Client: An arginine on one helix of my target points into the loops of my antibody Fv. The target is a winged helix DNA-binding domain-containing protein from Actinomycetes, possibly just one domain of it.

Target sequence: MDDADINPIIHQLMNFRVCGLLRRVDQAQFSALRDTLQVSDATLSKHIKSLIRVGYVSASKVANKERADSRRIMWLTLTPAGRKAFDSHIRALRQIADQWS

Starting Fv: VH: EVQLQESGPSLVKPSQTLSLTCSVTGDSSSLLVLSWIRKFPGNKLEYMGYIFDDGDAEYHPSLKSRISITRDTSKNQYYLQLNSVTTEDTATYYCASDPGDVWGAGTTVTVSS VL: DIVLTQSPATLSVTPGDSVSLSCRASQSISSQLHWYQQKSHESPRLLIKYASESLSGIPSRFSGSGSGTDFTLSINSVETEDFGMYFCQQRLSDTETFGGGTKLEIK

The two are predicted to dock like this:
């Protein structure tokens, strides 16, 4: 019954790619996403922040115990809301594709 | 668990800068975003802006020319500056987590000559 | 700008009644809507996030529904402690806005 609608946040290509990758795993490091997507830290960080603000991604930062630097390891997870929104967005895209076949 | 408390002057003269502090106590490890919200007389709420834990801030367009939100990680404090205030800036100011499941108690600021 | 219209402006009920509060957005905001309660001399209290997600510590009589432009906060069997102001907030973009509020008062 529920008409799946295009999610304007997830429809942005980078957001879509991030959500798609996170949908396949329990969690991922920021650096792993960055390397897989082949984007800069700044570009990925902007999209991750946007996804955090809308509640689709959650982040936790873990201090590097070796004290070589103060950088933290950022772990990213698709939230239950993010998972639901991504799956609904995929259904909407499939409905559009079926409409024209 | 995290607690938030606003502090600052209760009275500011027109054209001056309003400066408020949000002090964070408790376990702040989950506080990724800190927001500032104000409530005008008449119960109207206005979202002012937010700041991420790395210092990246965003502001409501109507305030962007005169607002600044910053933080000091060593003090677990966040700051709001609002320049060139008028009597229309009289309000109760809150800091809150994002989403707003934790709020400070609020601090009332009157702008008056 | 996304305008949120809350209705009714005031709702007078007897404890034990079940009520629904409406929030309508001027354009689709997907499920990017939060509900807050604010009693006199208190800070706002988050009741429901992302249209329908419950929070620990919030009584189960509060529930949210809706998506797109039409959203509802439901209170099953209103208790005396539930009287006060209720606000919706949209978060689709960096220009977040609040609705004008609904006052829930005792009849």
């Amino acid at each position: 019954m529920d008409d799946a609608d295009i999610n304007p946040i997830i429809h942005q290509l980078m957001n879509f790619r991030v959500c798609g990758l996170l949908r396949r795993v329990d969690q991922a490091q920021f650096s792993a996403l960055r390397d897989t997507l082949q984007v800069s830290d700044a570009t990925l960080s902007k999209h991750i922040k946007s996804l955090i603000r809308v509640g689709y991604v959650s982040a936790s930062k873990v201090a590097n115990k070796e004290r070589a630097d103060s950088r933290r390891i950022m772990w990213l997870t698709l939230t239950p809301a993010g998972r639901k929104a991504f799956d609904s967005h995929i259904r909407a895209l499939r409905q559009i594709a079926d409409q024209w076949s | 668990e995290v607690q938030l408390q606003e502090s600052g002057p209760s009275l500011v003269k027109p054209s001056q800068t309003l400066s408020l502090t949000c002090s964070v106590t408790g376990d702040s490890s989950s506080l990724l975003v800190l927001s500032w919200i104000r409530k005008f007389p008449g119960n109207k709420l206005e979202y002012m802006g937010y700041i991420f834990d790395d210092g990246d801030a965003e502001y409501h367009p109507s305030l962007k020319s005169r607002i600044s939100i910053t933080r000091d990680t060593s003090k677990n404090q966040y700051y709001l500056q609002l320049n060139s205030v008028t009597t229309e800036d009289t309000a109760t100011y809150y800091c809150a987590s994002d989403p707003g499941d934790v709020w400070g108690a609020g601090t009332t600021v009157t702008v008056s000559s | 700008d996304i305008v949120l219209t809350q209705s009714p402006a005031t709702l007078s009920v007897t404890p034990g009644d079940s009520v629904s509060l409406s929030c309508r957005a001027s354009q689709s905001i997907s499920s990017q809507l939060h509900w807050y309660q604010q009693k006199s001399h208190e800070s706002p209290r988050l009741l429901i996030k992302y249209a329908s997600e419950s929070l620990s510590g919030i009584p189960s009589r509060f529930s949210g529904s809706g998506s797109g432009t039409d959203f509802t906060l439901s209170i099953n069997s209103v208790e005396t402690e539930d009287f006060g102001m209720y606000f919706c907030q949209q978060r689709l973009s960096d220009t977040e806005t609040f609705g004008g509020g609904t006052k829930l008062e005792i009849k």

Consultant: That is R53. Numbering runs sequentially along each chain; I mark antibody residues heavy or light, and unmarked residues are the target's. All structures and binding effects here come from computation, not measurement.

Client: The first trial combines heavy Y50F and light Q32R. Heavy Y50 rests against R53, while light Q32 hydrogen-bonds to Y56 and the V54 backbone. Is the variant predicted to bind more strongly?

Consultant: No, it appears to bind far more weakly, with no reliable placement on the target. Either substitution could be responsible.

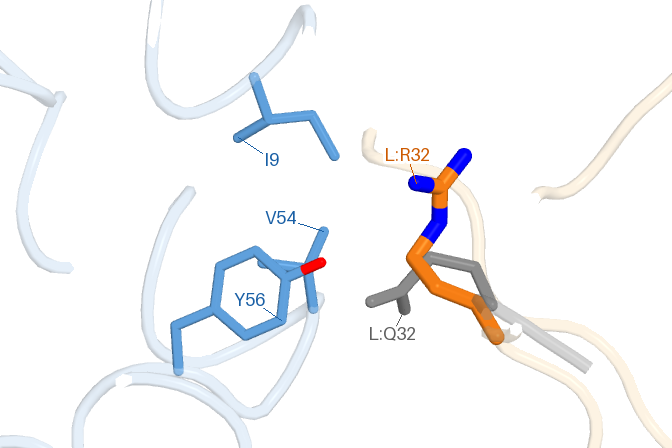
Light Q32R near I9, V54 and Y56, with the old side chain gray, the new one orange and target residues blue. Here and below, any dashes link polar atoms that lie close in one sampled model; the text follows the consensus of the predictions, so the two can differ.

Client: Heavy D98 forms a salt bridge with R53, and light Y50 lies against V54 and G55. If the starting design acquires heavy D98E and light Y50M, which way would binding move?

Consultant: Probably nowhere; the prediction stays flat. Glutamate keeps the bridge, and methionine settles against Y56 and A81, perhaps trading one adequate contact for another.

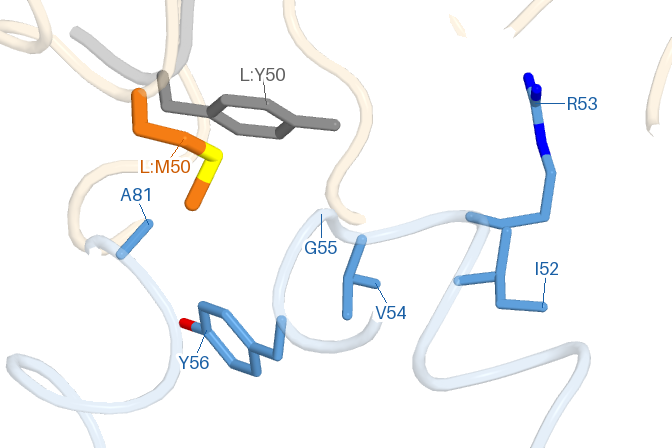
Light Y50M near V54, G55, Y56 and A81.

Client: Heavy F52 presses on K49 and R53; light S30 grazes N7 and P8. Would heavy F52M with light S30K damage the interface?

Consultant: Yes, predicted binding suffers badly, and no dependable pose emerges. Losing the ring or adding positive charge might each contribute.

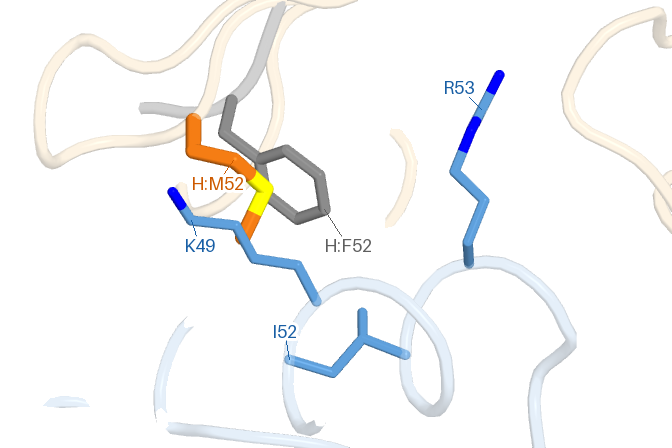
Heavy F52M near K49, I52 and R53.

Client: With heavy Y50I alone, replacing the ring against R53, does binding get worse or better?

Consultant: Worse, the prediction says. Isoleucine still touches R53, but the pose shifts and heavy Y47, F52 and D98 lose their contacts with it, though heavy E58 gains one. A flat ring probably supports arginine better than a branched chain.

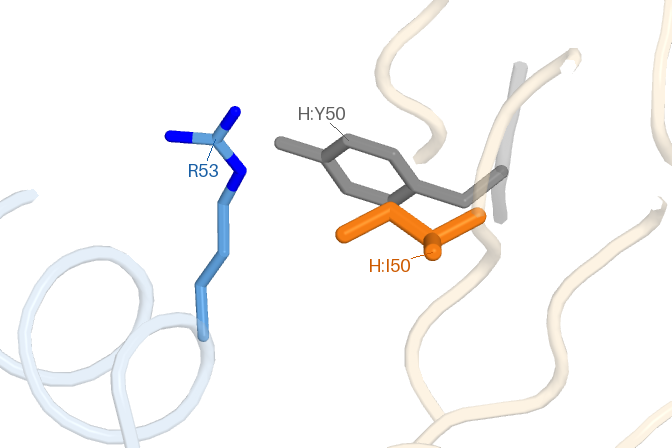
Heavy Y50I beside R53.

Client: How does light Q32L, replacing the glutamine bonded to V54 and Y56, alter recognition?

Consultant: Predicted recognition improves, making this the current lead. Leucine lies against Y56, and in the shifted pose light L92 reaches P8 while light Y50 moves from G55 to A81 and the V54 backbone. This patch seems to prefer nonpolar packing to glutamine's hydrogen bonds.

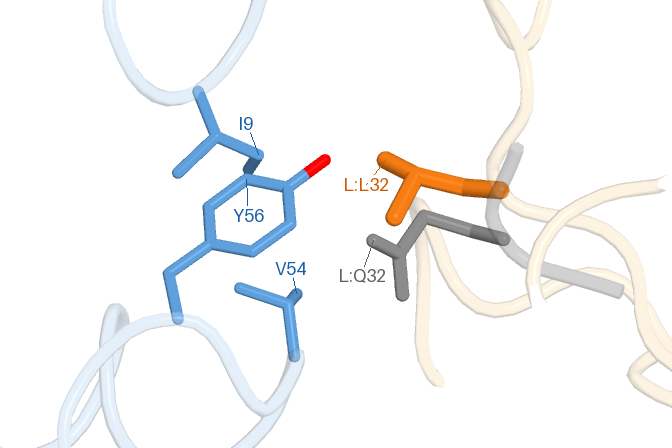
Light Q32L near I9, V54 and Y56.

Client: Heavy V33 only brushes I52, as light S30 does N7 and P8. Is heavy V33Y with light S30N predicted to bind more strongly?

Consultant: Yes, it appears to, and both join the current lead. Tyrosine covers I52 and R53 and hydrogen-bonds to the R53 backbone; asparagine bonds to the I6 backbone and touches P8. R53 exchanges heavy Y47 and D98 for the backbone of light R91, L92 and S93. Both positions plausibly fill underused space.

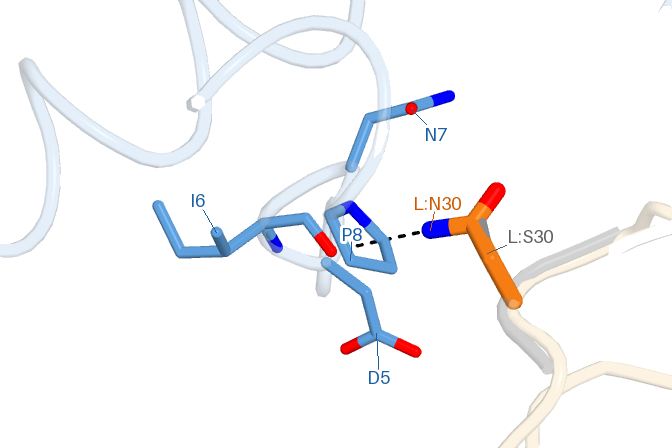
Light S30N near D5, I6, N7 and P8.

Client: Light L32 now contacts V54 and Y56, and the light S93 backbone bonds to R53. Where would light L32V with light S93N move binding?

Consultant: Downward, in the model. Valine touches V54 but apparently falls short of Y56. Asparagine keeps its backbone bond, yet light R91 and L92 lose theirs, so either substitution may matter.

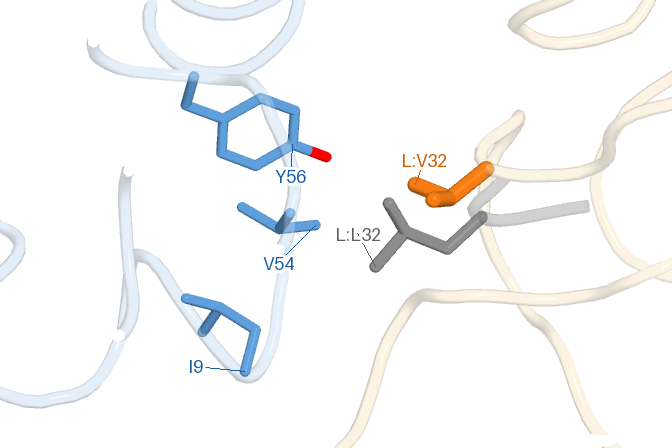
Light L32V near I9, V54 and Y56.

Client: Does heavy Y33S, removing the ring over I52 and R53, harm the interface?

Consultant: Yes, modelled binding suffers. Serine hardly reaches R53, which also loses light D94 and the backbone bonds from light R91 and L92. This single substitution suggests the tyrosine both covers the helix and positions the arginine.

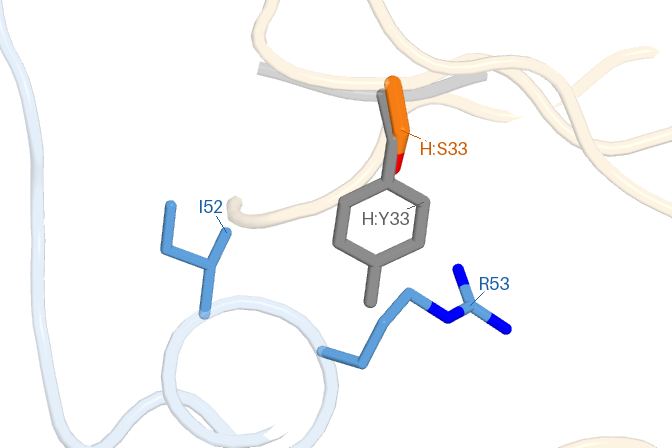
Heavy Y33S near I52 and R53.

Client: Heavy D53 pairs with K61, and light L32 covers V54 and Y56. Is binding worse or better with heavy D53V and light L32S?

Consultant: Far worse, by prediction. Valine makes no lasting contact, and serine bonds to the R53 backbone. The pose shifts, separating heavy Y33 from I52 and heavy D54 from K49. Losing leucine's nonpolar surface is a plausible cause, though not isolated.

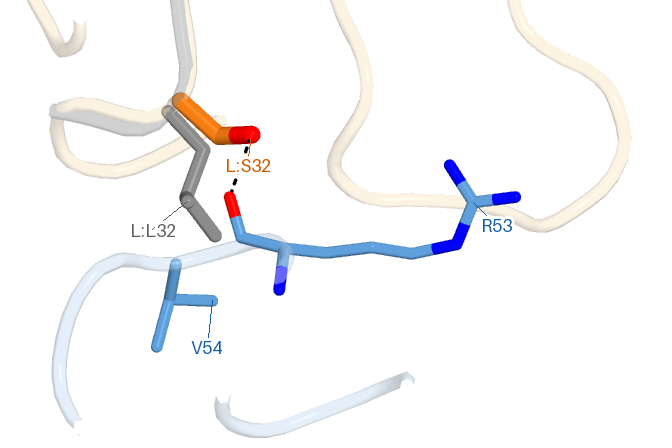
Light L32S near R53 and V54, with the old binder laid onto the new pose.

Client: Heavy D53 and heavy D56 form salt bridges with K61 and K49, respectively. How do heavy D53Y and heavy D56W alter recognition?

Consultant: Predicted recognition is about unchanged. Tyrosine lies against I52, K61 and M74, while tryptophan only skims K49. The new packing may offset the lost bridges.

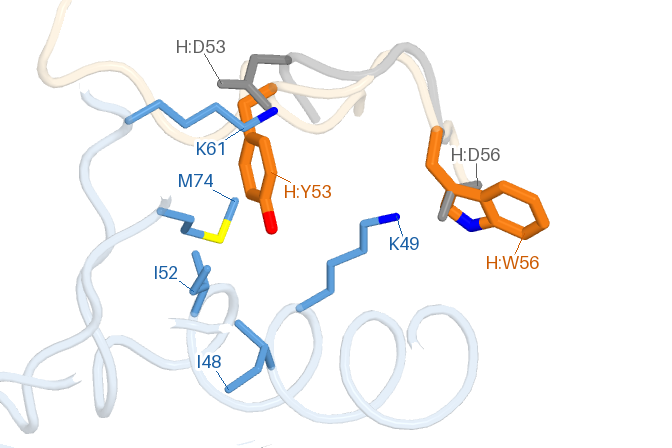
Heavy D53Y and heavy D56W near K49, I52, K61 and M74.

Client: Heavy P99 has no persistent target contact, and light D94 pairs with R53. Is heavy P99Q with light D94E predicted to bind more strongly?

Consultant: Yes, it appears stronger, and the current lead takes both. Glutamine bonds to the R53 backbone and touches V54 and G55; glutamate rests against R53 without the salt bridge. The added reach around the helix end may help, but credit cannot be divided.

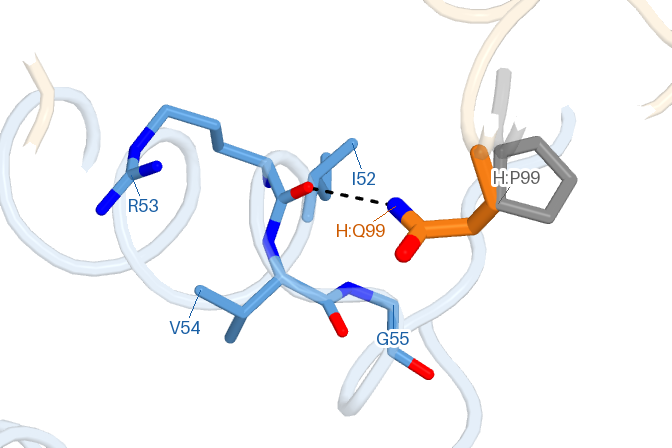
Heavy P99Q near I52, R53, V54 and G55.

Client: Light E96 also has a salt bridge with R53. If the current lead acquires light E96Q, where would binding go?

Consultant: Probably nowhere, according to the model. Glutamine scarcely meets R53, and heavy Q99 loses its contacts too. The contacts do not explain why binding holds.

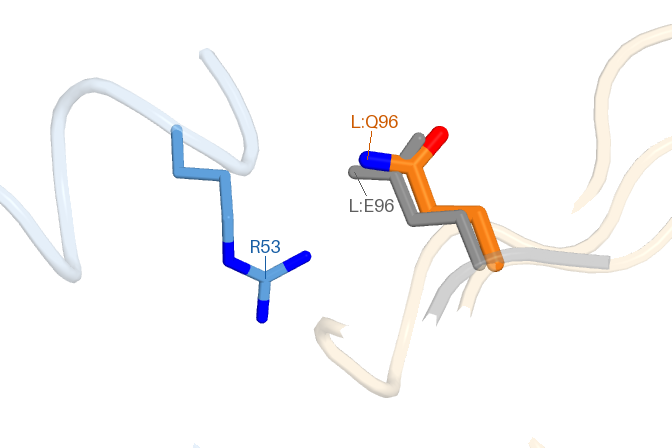
Light E96Q beside R53.

Client: Heavy L32 sits against I52, S58 and A59, and heavy D54 pairs with K49. Do heavy L32F and heavy D54Q damage the interface?

Consultant: Yes, predicted binding suffers greatly. Phenylalanine contacts I52, A59 and K61, glutamine just grazes S45 and K49, and the shifted pose takes heavy F52 off I52. Extra bulk against the strand, the lost charge, or both could be responsible.

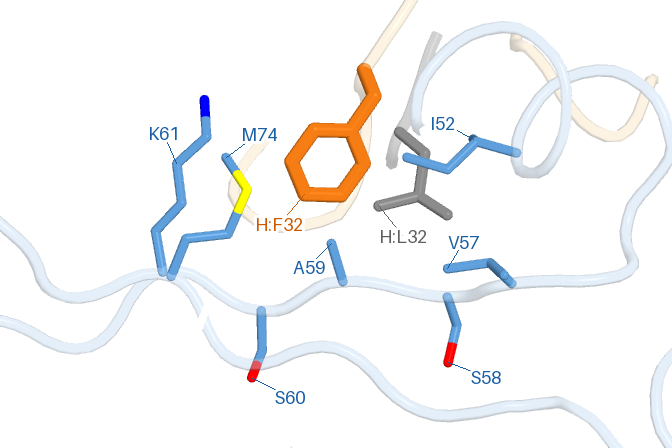
Heavy L32F near I52, S58, A59 and K61.

Client: Light L92 covers P8 and I9, and its backbone, like that of light S93, bonds to R53. Do light L92N and light S93G make binding worse or better?

Consultant: Worse, as modelled. Both new residues barely reach the target, and heavy Q99 disengages. Probably the nonpolar cover is missed, or glycine loosens the loop holding R53.

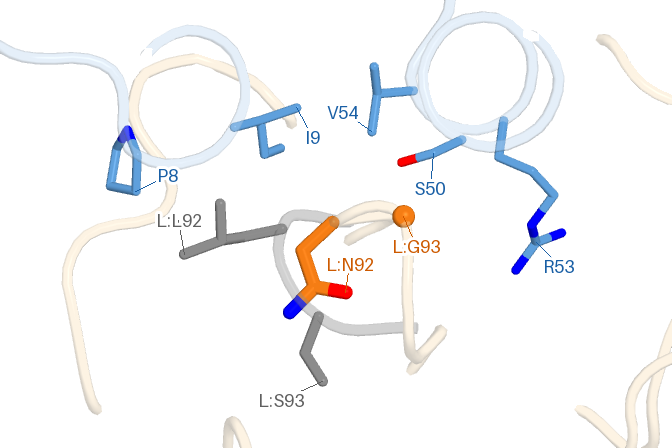
Light L92N and light S93G near P8, I9, R53 and V54.

Client: How does heavy D53E, lengthening the acid paired with K61, alter recognition?

Consultant: Computed recognition is essentially unchanged. Glutamate hardly touches K61, and heavy Q99 again lets go. As with the earlier tyrosine here, the K61 bridge looks dispensable.

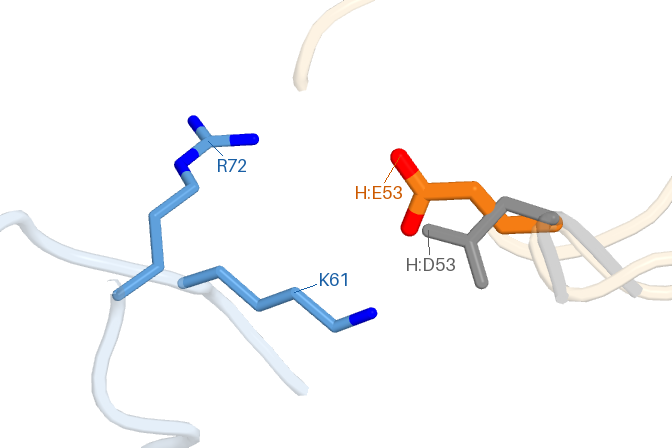
Heavy D53E near K61 and R72.

Client: Heavy Y33 covers I52 and R53, and light L32 covers V54 and Y56. Is heavy Y33G with light L32M predicted to bind more strongly?

Consultant: No, it appears far weaker, without a trustworthy pose. Removing the tyrosine is the likelier cause, given the serine result, but methionine is untested alone.

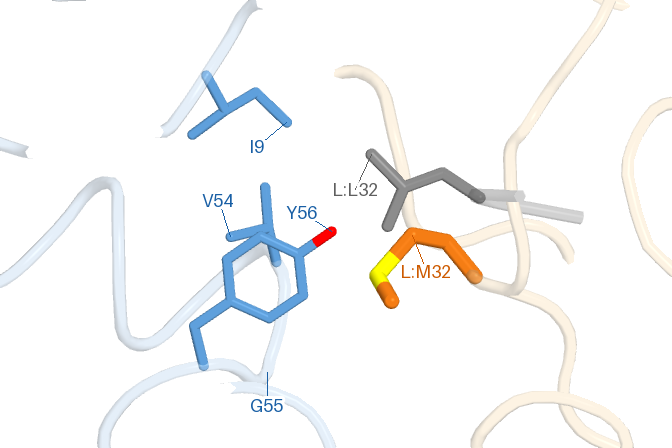
Light L32M near I9, V54, G55 and Y56.

Client: Heavy F52 now lies against K49 and I52, and the light S93 backbone holds R53. Where would heavy F52E with light S93E move binding?

Consultant: Sharply downward, in the prediction, with no convincing placement. Nearby positive residues evidently do not guarantee that acids help. Both variants lacking heavy F52 fare badly, though each carries another substitution.

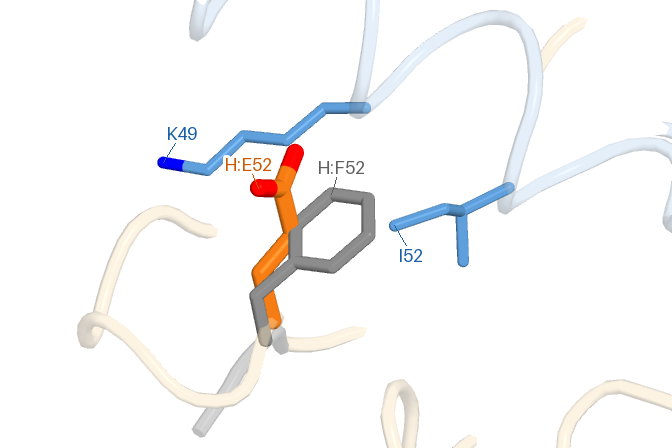
Heavy F52E near K49 and I52, with the variant laid onto the earlier design's pose.

Client: Heavy L32 contacts I52, S58 and A59; light L32 contacts V54 and Y56. Would heavy L32R with light L32Y damage the interface?

Consultant: Yes, predicted binding suffers severely. Arginine bonds to the A59 backbone, and tyrosine bonds to N7 and Y56 while touching I9 and V54, but heavy Q99 disengages. The contacts do not explain so large a drop; crowding is possible.

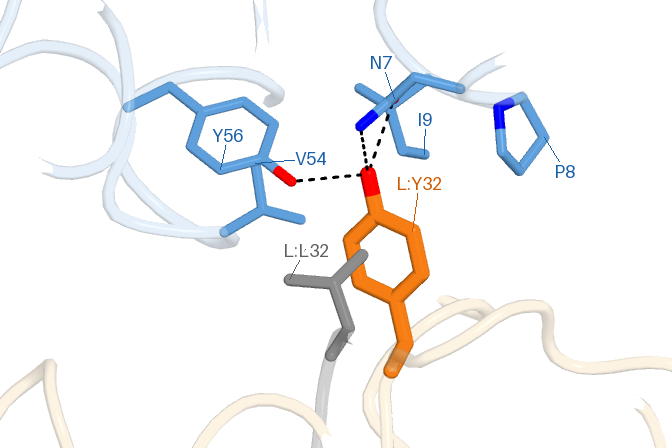
Light L32Y near N7, I9, V54 and Y56.

Client: Which design comes out best overall?

Consultant: The one carrying heavy V33Y and P99Q with light S30N, Q32L and D94E. It is predicted to bind far better than the start, with a confidently modelled interface.

Final Fv: VH: EVQLQESGPSLVKPSQTLSLTCSVTGDSSSLLYLSWIRKFPGNKLEYMGYIFDDGDAEYHPSLKSRISITRDTSKNQYYLQLNSVTTEDTATYYCASDQGDVWGAGTTVTVSS VL: DIVLTQSPATLSVTPGDSVSLSCRASQSINSLLHWYQQKSHESPRLLIKYASESLSGIPSRFSGSGSGTDFTLSINSVETEDFGMYFCQQRLSETETFGGGTKLEIK

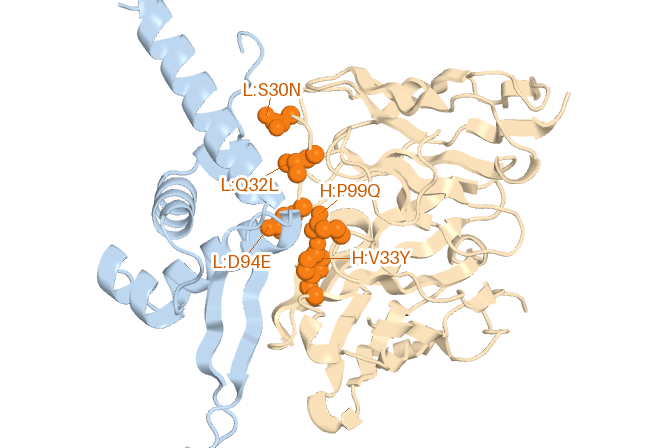
The whole final complex, with the target pale blue, the binder pale orange and side chains differing from the start as orange spheres.

Client: So what does this target want from a binder?

Consultant: The predictions favor enclosing R53 with tyrosines at heavy 33 and heavy 50 and backbone hydrogen bonds from light 91 to 93. They also favor leucine at light 32, against V54 and Y56. These preferences have the clearest support.

Paired substitutions suggest keeping heavy F52 over K49 and I52, heavy L32 against the strand at A59, light L92 over P8 and I9, and perhaps heavy D54 opposite K49. Heavy Q99 and light N30 offer amides to exposed target backbone, though neither is isolated, nor is light E94.

The salt bridges from heavy D53, heavy D56 and light E96 look negotiable. The predictions argue against stripping the rings around R53, shrinking or enlarging the interface leucines, and trading nonpolar packing for extra charges or hydrogen bonds.